# A nanobody against a NifB/NifX family protein, edit by edit

The target was a NifB/NifX family molybdenum-iron cluster-binding protein from Cetobacterium sp., or possibly one domain of it.

Target sequence: MKSLRIACPTNDGIILDSQFYGCKNFKVFVVENNKLVDTYLLTPPVYEHGKMPEFLVAEKINIVISGPIGEATLNFLKQHKVELFYGLEGVMVDLIRLYLIHDLKSIGEPYNHKNYKEYIK

Starting nanobody: EVQLVESGGGLVQPGRSLTLSCAASGFSVIGESLGWYRQAPGKQRELVAAIDAFSTYYADSVKGRFTISRDNAKNSIYLQMNSLRPEDTALYYCARAAQLSPTGYNIYWGQGTQVTVSS

Predicted structure:
Amino acid sequence: MKSLRIACPTNDGIILDSQFYGCKNFKVFVVENNKLVDTYLLTPPVYEHGKMPEFLVAEKINIVISGPIGEATLNFLKQHKVELFYGLEGVMVDLIRLYLIHDLKSIGEPYNHKNYKEYIK
Amino acid sequence: EVQLVESGGGLVQPGRSLTLSCAASGFSVIGESLGWYRQAPGKQRELVAAIDAFSTYYADSVKGRFTISRDNAKNSIYLQMNSLRPEDTALYYCARAAQLSPTGYNIYWGQGTQVTVSS
């Protein structure tokens, strides 16, 4: 039996943070047999280019749910078999429930070097 | 309609305890994301504590002193506030965060209950 780990960026433990690289924590939801069985918090490293996706891979995260995301981060996570649902906002536990019934979908497009300032503060 | 009604605020001396209550109507608190926020004069509203189906979350300033809990039978959440300090003086709000669509959510606020910690 394998645990599936779903990470969501947050600053308050309730709401998905729009800032993947600037979040206070990742809240990790542990799913076994399509049921939520546990949660825990990860404190991400101090921001450094590329370190956040590496950190999540090292913590054995299987899925990331986030707001706006960059093309480079999407590609890195994909290369490491980490599924990503991006462009979302709202209540983390409800987004997990949508995932569990196969009703969660990414919204919009990843940002790139030409438009990233519209998304990163 | 969703309503949140806070109670239990008051004037207390430093070092004492208070329990805040939040009675919910129009939805079940079971499995929902709820929390306590506070706003002191001249400051922005800040999260104090949050609870969902499996976990709790606390602001650093209250960890070890405050405890959030839920009573499903009374459809209520509580905030146990121990070792109160003057800087805990604030209007305390109960809040529920609810997803309205895959891309939208709302936060429903109560009216607030005043906690004043003074010698």

The site on the target comprised a loop from N11 to I15, strands carrying K27 and L36 to L41, and loop and helix residues between G87 and I107. Numbering runs sequentially along each chain and follows no antibody scheme. Binding was never measured; all structures and outcomes here were computed.

## Contacts on either side of the site

The first mutant combined Q99Y and Y105T in the binder's CDR3. Q99 had hydrogen-bonded to the backbone of target E89 and V91, while Y105 had rested against target I15 and G90. The predicted effect on affinity was strongly detrimental, so the starting design remained the running best. No reliable pose emerged, and the loss could not be assigned to either edit alone.

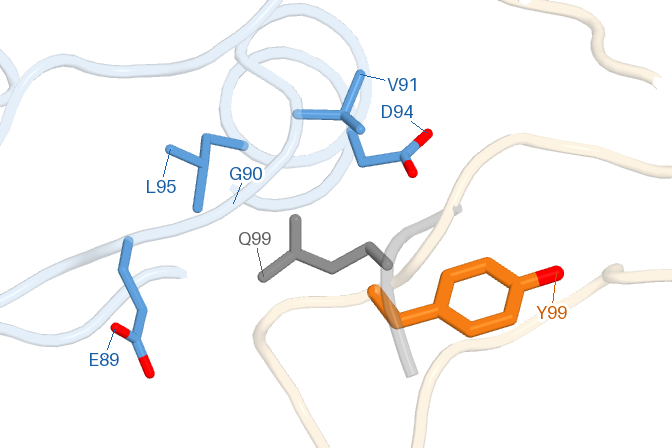
Q99Y, with the old side chain in gray, the new one in orange, and target E89, G90, V91 and D94 in blue. Only one of the repeated predictions is pictured each time, with dashes for its possible hydrogen bonds; only those that persist from model to model count as bonds in the text.

Y57S replaced a CDR2 tyrosine that had lain against target D12, G13 and L41 and hydrogen-bonded to N25 and the backbone of N11. Due to this edit, the modelled interaction was undermined. The binder could not be placed with confidence, perhaps because serine was too small to cover the target loop.

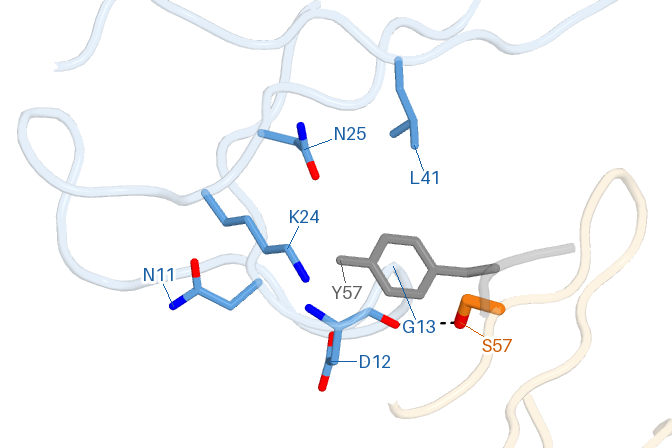
Y57S beside target N11, D12, G13, N25 and L41.

S55Y changed a serine that had hydrogen-bonded to target K27 and T39. Afterwards, the binder was predicted to hold on far more loosely than the running best. With no dependable pose, the cause remained unclear.

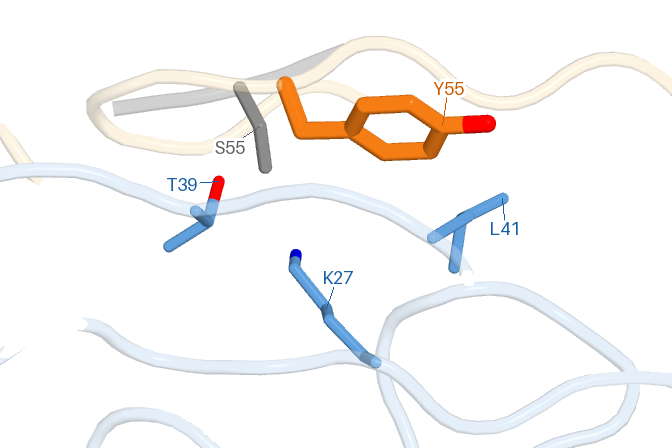
S55Y with target K27, T39 and L41.

Y57F removed only the hydroxyl of the tyrosine that had bonded to target N11 and N25. This mutant was expected to associate about as readily as the running best. The phenylalanine lost both hydrogen bonds but still touched target N11, D12, G13 and L41, suggesting that the ring mattered more than its polar tip.

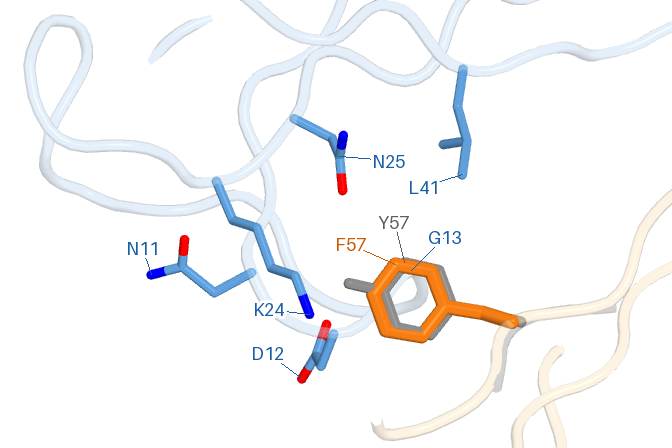
Y57F among target N11, D12, G13, N25 and L41.

## CDR3 and the target's hydrophobic surface

P102F enlarged a residue that had only grazed target L88, E89, L95 and L98. Its computed effect on binding was neutral. The ring reached target L88, L98, D103, L104, K105 and I107, and its backbone bonded to that of target E89, while binder Y57 lost its bond to target N25. The contacts alone did not explain why the extra packing brought no gain.

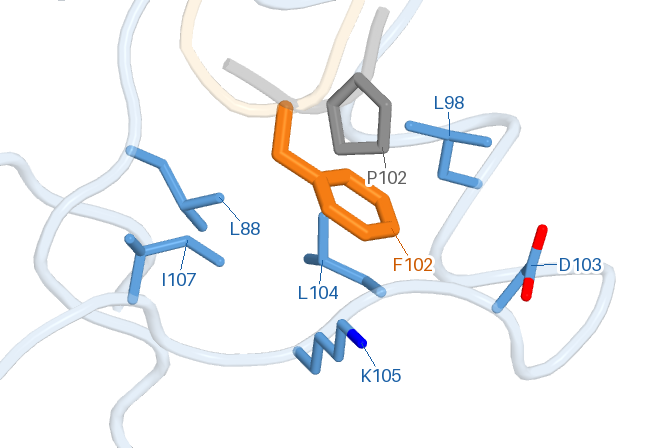
P102F near target L88, L98, L104, K105 and I107.

A97R put a long, charged side chain where alanine had touched target V91. The expected effect on affinity was severely detrimental. No trustworthy pose was found; a plausible reason was the cost of burying a charge against a nonpolar surface.

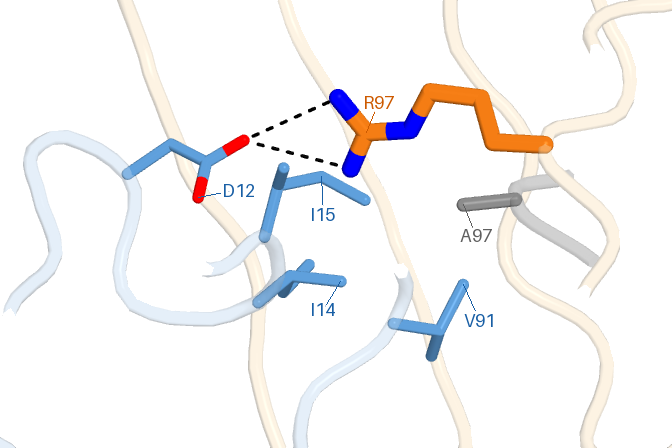
A97R with target D12, I14, I15 and V91.

## Around the target's N-terminal loop and strands

Y57E and Y105I replaced two tyrosines, the first lying on target D12, G13 and L41, the second on target I15 and G90. Together they greatly undermined the predicted interaction and left the pose uncertain. Glutamate may have been repelled by target D12, though either missing ring could also have contributed.

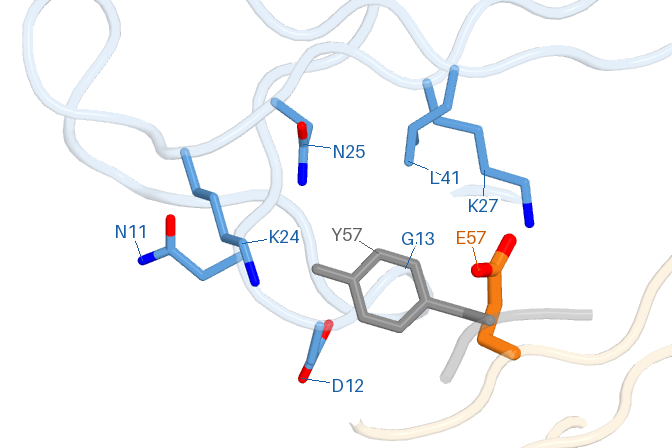
Y57E beside target N11, D12, G13, K24 and K27.

F54V shortened a side chain resting on target L36 and V37, and its companion T103V removed a hydroxyl beside target I107. After these edits, the modelled binder held on about as tightly as the running best. V54 kept only target L36, and V103 kept target I107. Elsewhere, binder L47 gained contact with target I14, and binder Y57 lost its bond to target N25. Valine apparently preserved enough nonpolar contact at both positions.

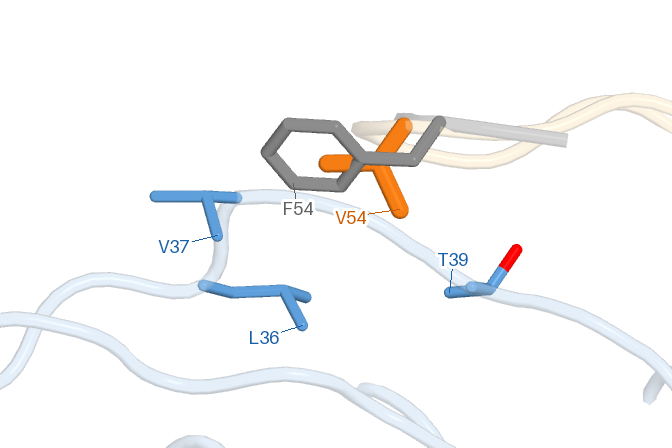
F54V with target L36, V37 and T39.

Y57F returned alongside P102A, altering the tyrosine on the target's N11 to G13 loop and the proline that had brushed target L88. The mutant was predicted to associate about as readily as the running best. F57 covered target D12, G13 and L41, A102 made only glancing contact, and binder S55 lost its bond to target T39. Neither the tyrosine hydroxyl nor the proline ring seemed essential.

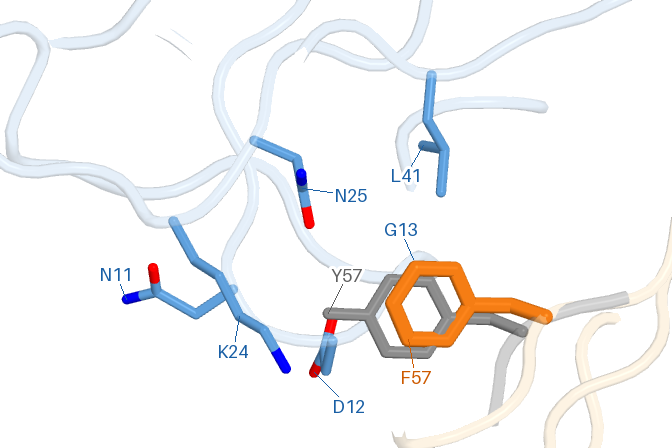
Y57F near target D12, G13, N25 and L41.

## Along the target helix

G31E was paired with A97R. Binder G31, in CDR1, had hydrogen-bonded through its backbone to the target's R97, and binder A97 had touched target V91. The computed effect on binding was negative, with no reliable pose. A97R had already been unfavorable alone, so G31E could not be blamed on this evidence.

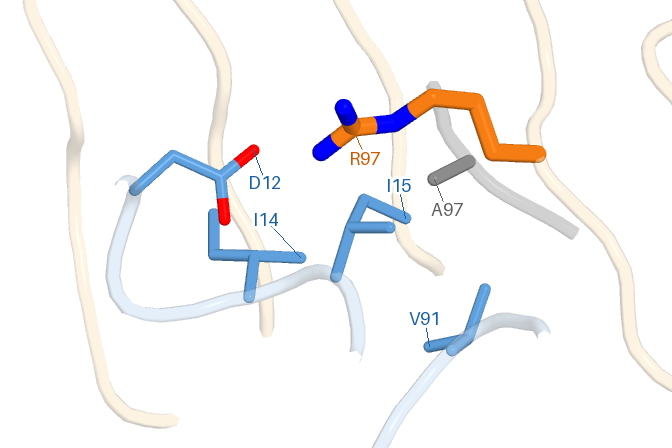
A97R beside target D12, I14, I15 and V91.

E32R reversed a negative charge that had sat close to another, target D94. The predicted effect on affinity was detrimental. The pose was too uncertain to explain why, but removing an apparent repulsion was evidently no guarantee of improvement.

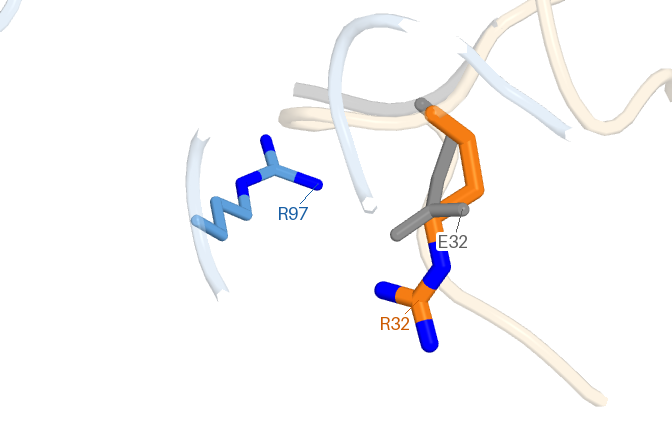
E32R near target R97, with the mutant laid onto the earlier design's pose.

Q99R changed the glutamine that had bonded to the backbone of target E89 and V91 and lain against G90 and D94. Due to this edit, the modelled interaction was badly undermined, and no convincing pose remained. Although target D94 offered an opposite charge, arginine probably could not reproduce the fit of glutamine's amide, which both donates and accepts hydrogen bonds.

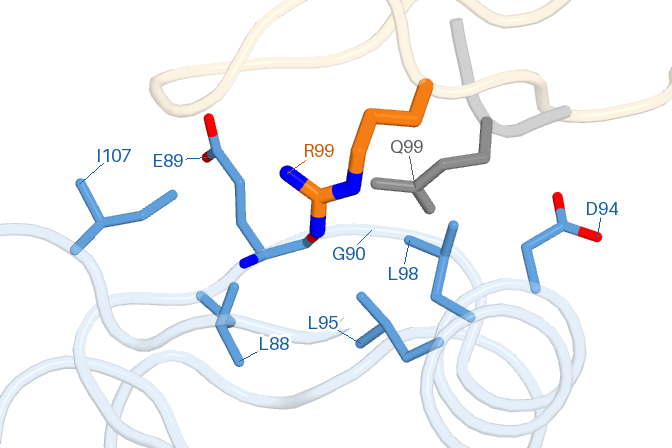
Q99R among target E89, G90, D94 and L95.

## The binder's loops against the target's loops

Y57W and A97F enlarged two residues: the tyrosine on target D12, G13 and L41, and the alanine on target V91. After these edits, the binder was predicted to hold on more tightly than the running best, and both were carried forward. W57 covered target D12 and G13 and hydrogen-bonded to the D12 backbone, while F97 reached target I14 and I15. Binder S55 lost its bond to target T39. Burying a phenyl ring against two isoleucines may have helped, but neither edit was tested alone.

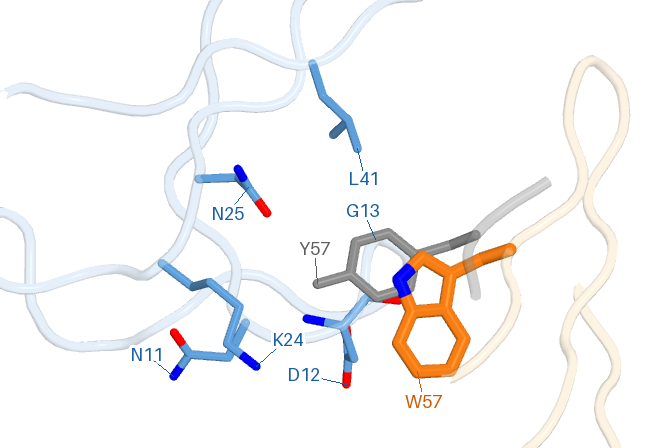
Y57W with target N11, D12, G13, N25 and L41.

P102L replaced the proline, which in the new running best leaned on target L98. This mutant was expected to associate more readily and became the running best. Leucine nestled against target L88, L104, K105 and I107 and made a backbone-to-backbone hydrogen bond with target E89, while binder F97 gained contact with target V91. Phenylalanine had made similar contacts without benefit, so leucine's shape may have fitted better, although the two were tried in different backgrounds.

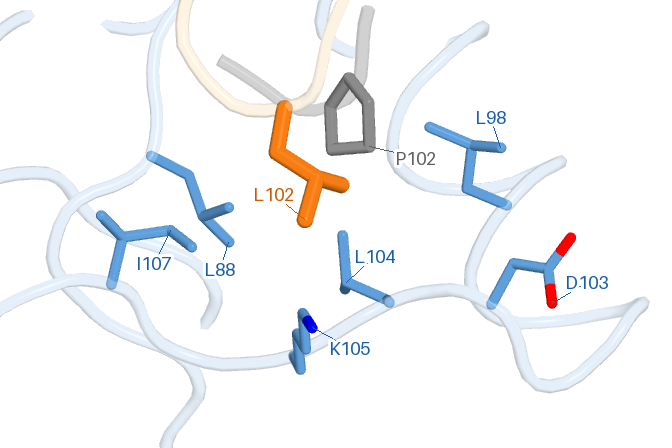
P102L among target L88, L98, L104, K105 and I107.

S55F replaced the serine still bonded to target K27. The modelled effect on binding was neutral, and the edit was not kept. The ring lay on target G13, K27 and L41, and binder E32 gained a salt bridge to target R97, but binder W57 lost its bond to target D12 and its contact with G13. Gains and losses may have cancelled. Bulk alone therefore could not explain the earlier S55Y result; the extra hydroxyl or the different neighbors might have mattered.

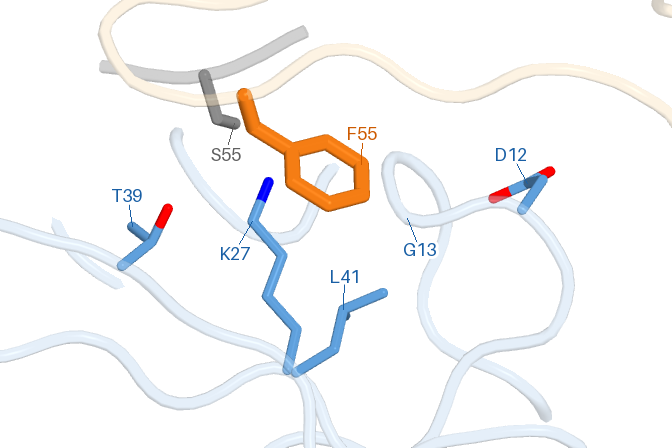
S55F beside target D12, G13, K27, T39 and L41.

Q99G removed the side chain that had bonded to target E89 and V91 and touched G90, D94 and L95. The computed effect on affinity was heavily detrimental. Glycine retained only the backbone hydrogen bond to target D94. Binder G104 gained a backbone bond to target E89, but binder F97 and T103 lost contact with target V91 and I107, respectively. The glutamine appeared both to grip the target and to position the rest of CDR3.

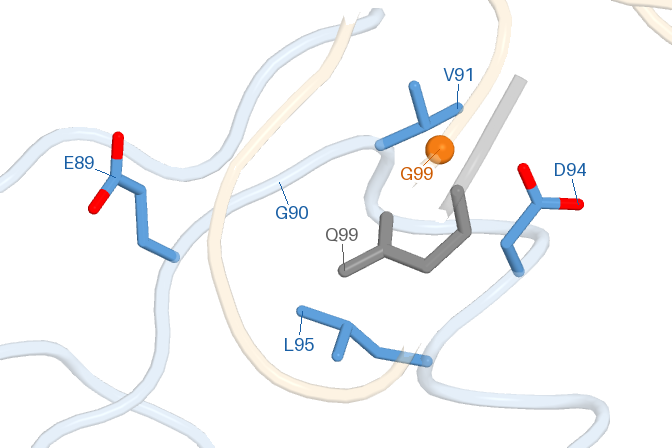
Q99G with target E89, G90, V91, D94 and L95.

## CDR2 and the target strands

D52L replaced the aspartate that had formed a salt bridge with target K27. Due to this edit, the predicted interaction was sharply undermined. The binder could not be placed reliably, perhaps because leucine, though similar in size, left the lysine without its charged partner.

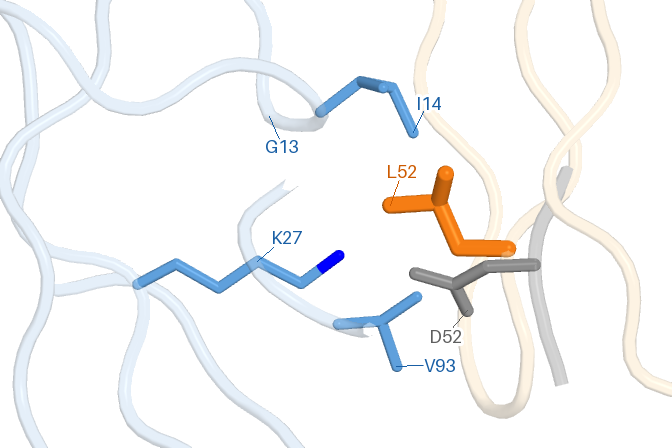
D52L near target G13, I14, K27 and V93, with the mutant laid onto the earlier design's pose.

F54I exchanged the ring resting on target L36, V37 and T39 for a branched aliphatic side chain. Afterwards, the binder was expected to hold on more tightly than the running best, and the edit was kept. Isoleucine touched target L36, V37 and D38, while binder Y105 lost a contact with target V91. It may have fitted the strand more neatly than phenylalanine while reaching farther than valine.

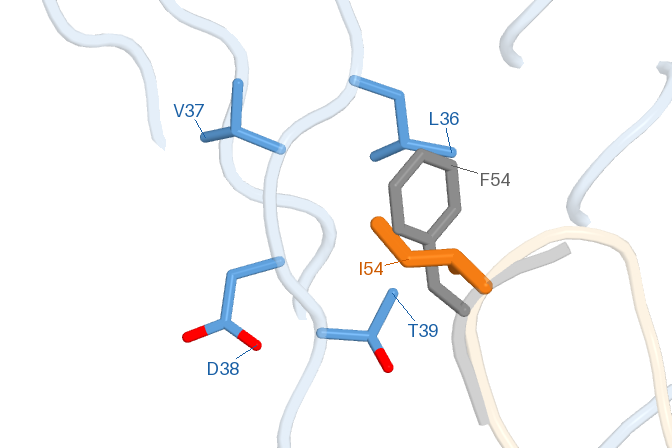
F54I beside target L36, V37, D38 and T39.

## The whole interface

The overall best design carried F54I, Y57W, A97F and P102L. It had a confidently modelled interface and was predicted to bind far better than the start.

Final nanobody: EVQLVESGGGLVQPGRSLTLSCAASGFSVIGESLGWYRQAPGKQRELVAAIDAISTWYADSVKGRFTISRDNAKNSIYLQMNSLRPEDTALYYCARFAQLSLTGYNIYWGQGTQVTVSS

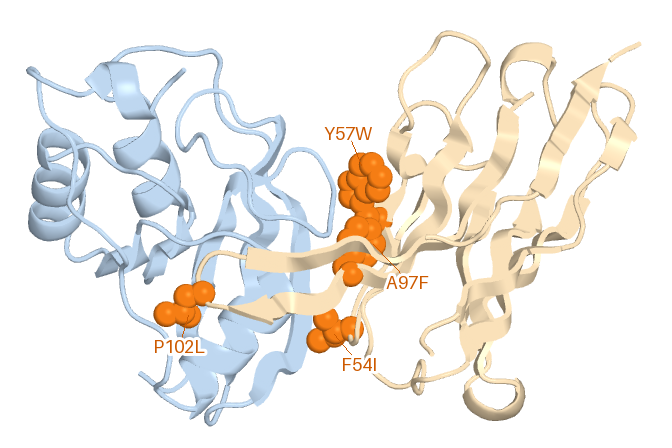
The final complex, with the target in pale blue, the binder in pale orange, and side chains that differ from the start as orange spheres.

The predictions favored keeping two polar anchors on the binder: Q99, bonded to the backbone of target E89 and V91, and D52, paired with target K27. Around them, they favored an aromatic ring at binder position 57 over target D12 and G13, isoleucine at 54 along target L36 to D38, and leucine at 102 against target L88, L104 and I107. Phenylalanine at binder position 97, facing target I14 and I15, was favored in combination with W57. Binder Y105 seemed worth retaining, though it was only changed alongside other edits.

The predictions argued against replacing either anchor, removing the ring at 57, placing tyrosine at 55, or introducing arginine at 32 or 97. Overall, they preferred well-fitted hydrophobic side chains around an intact pair of polar anchors.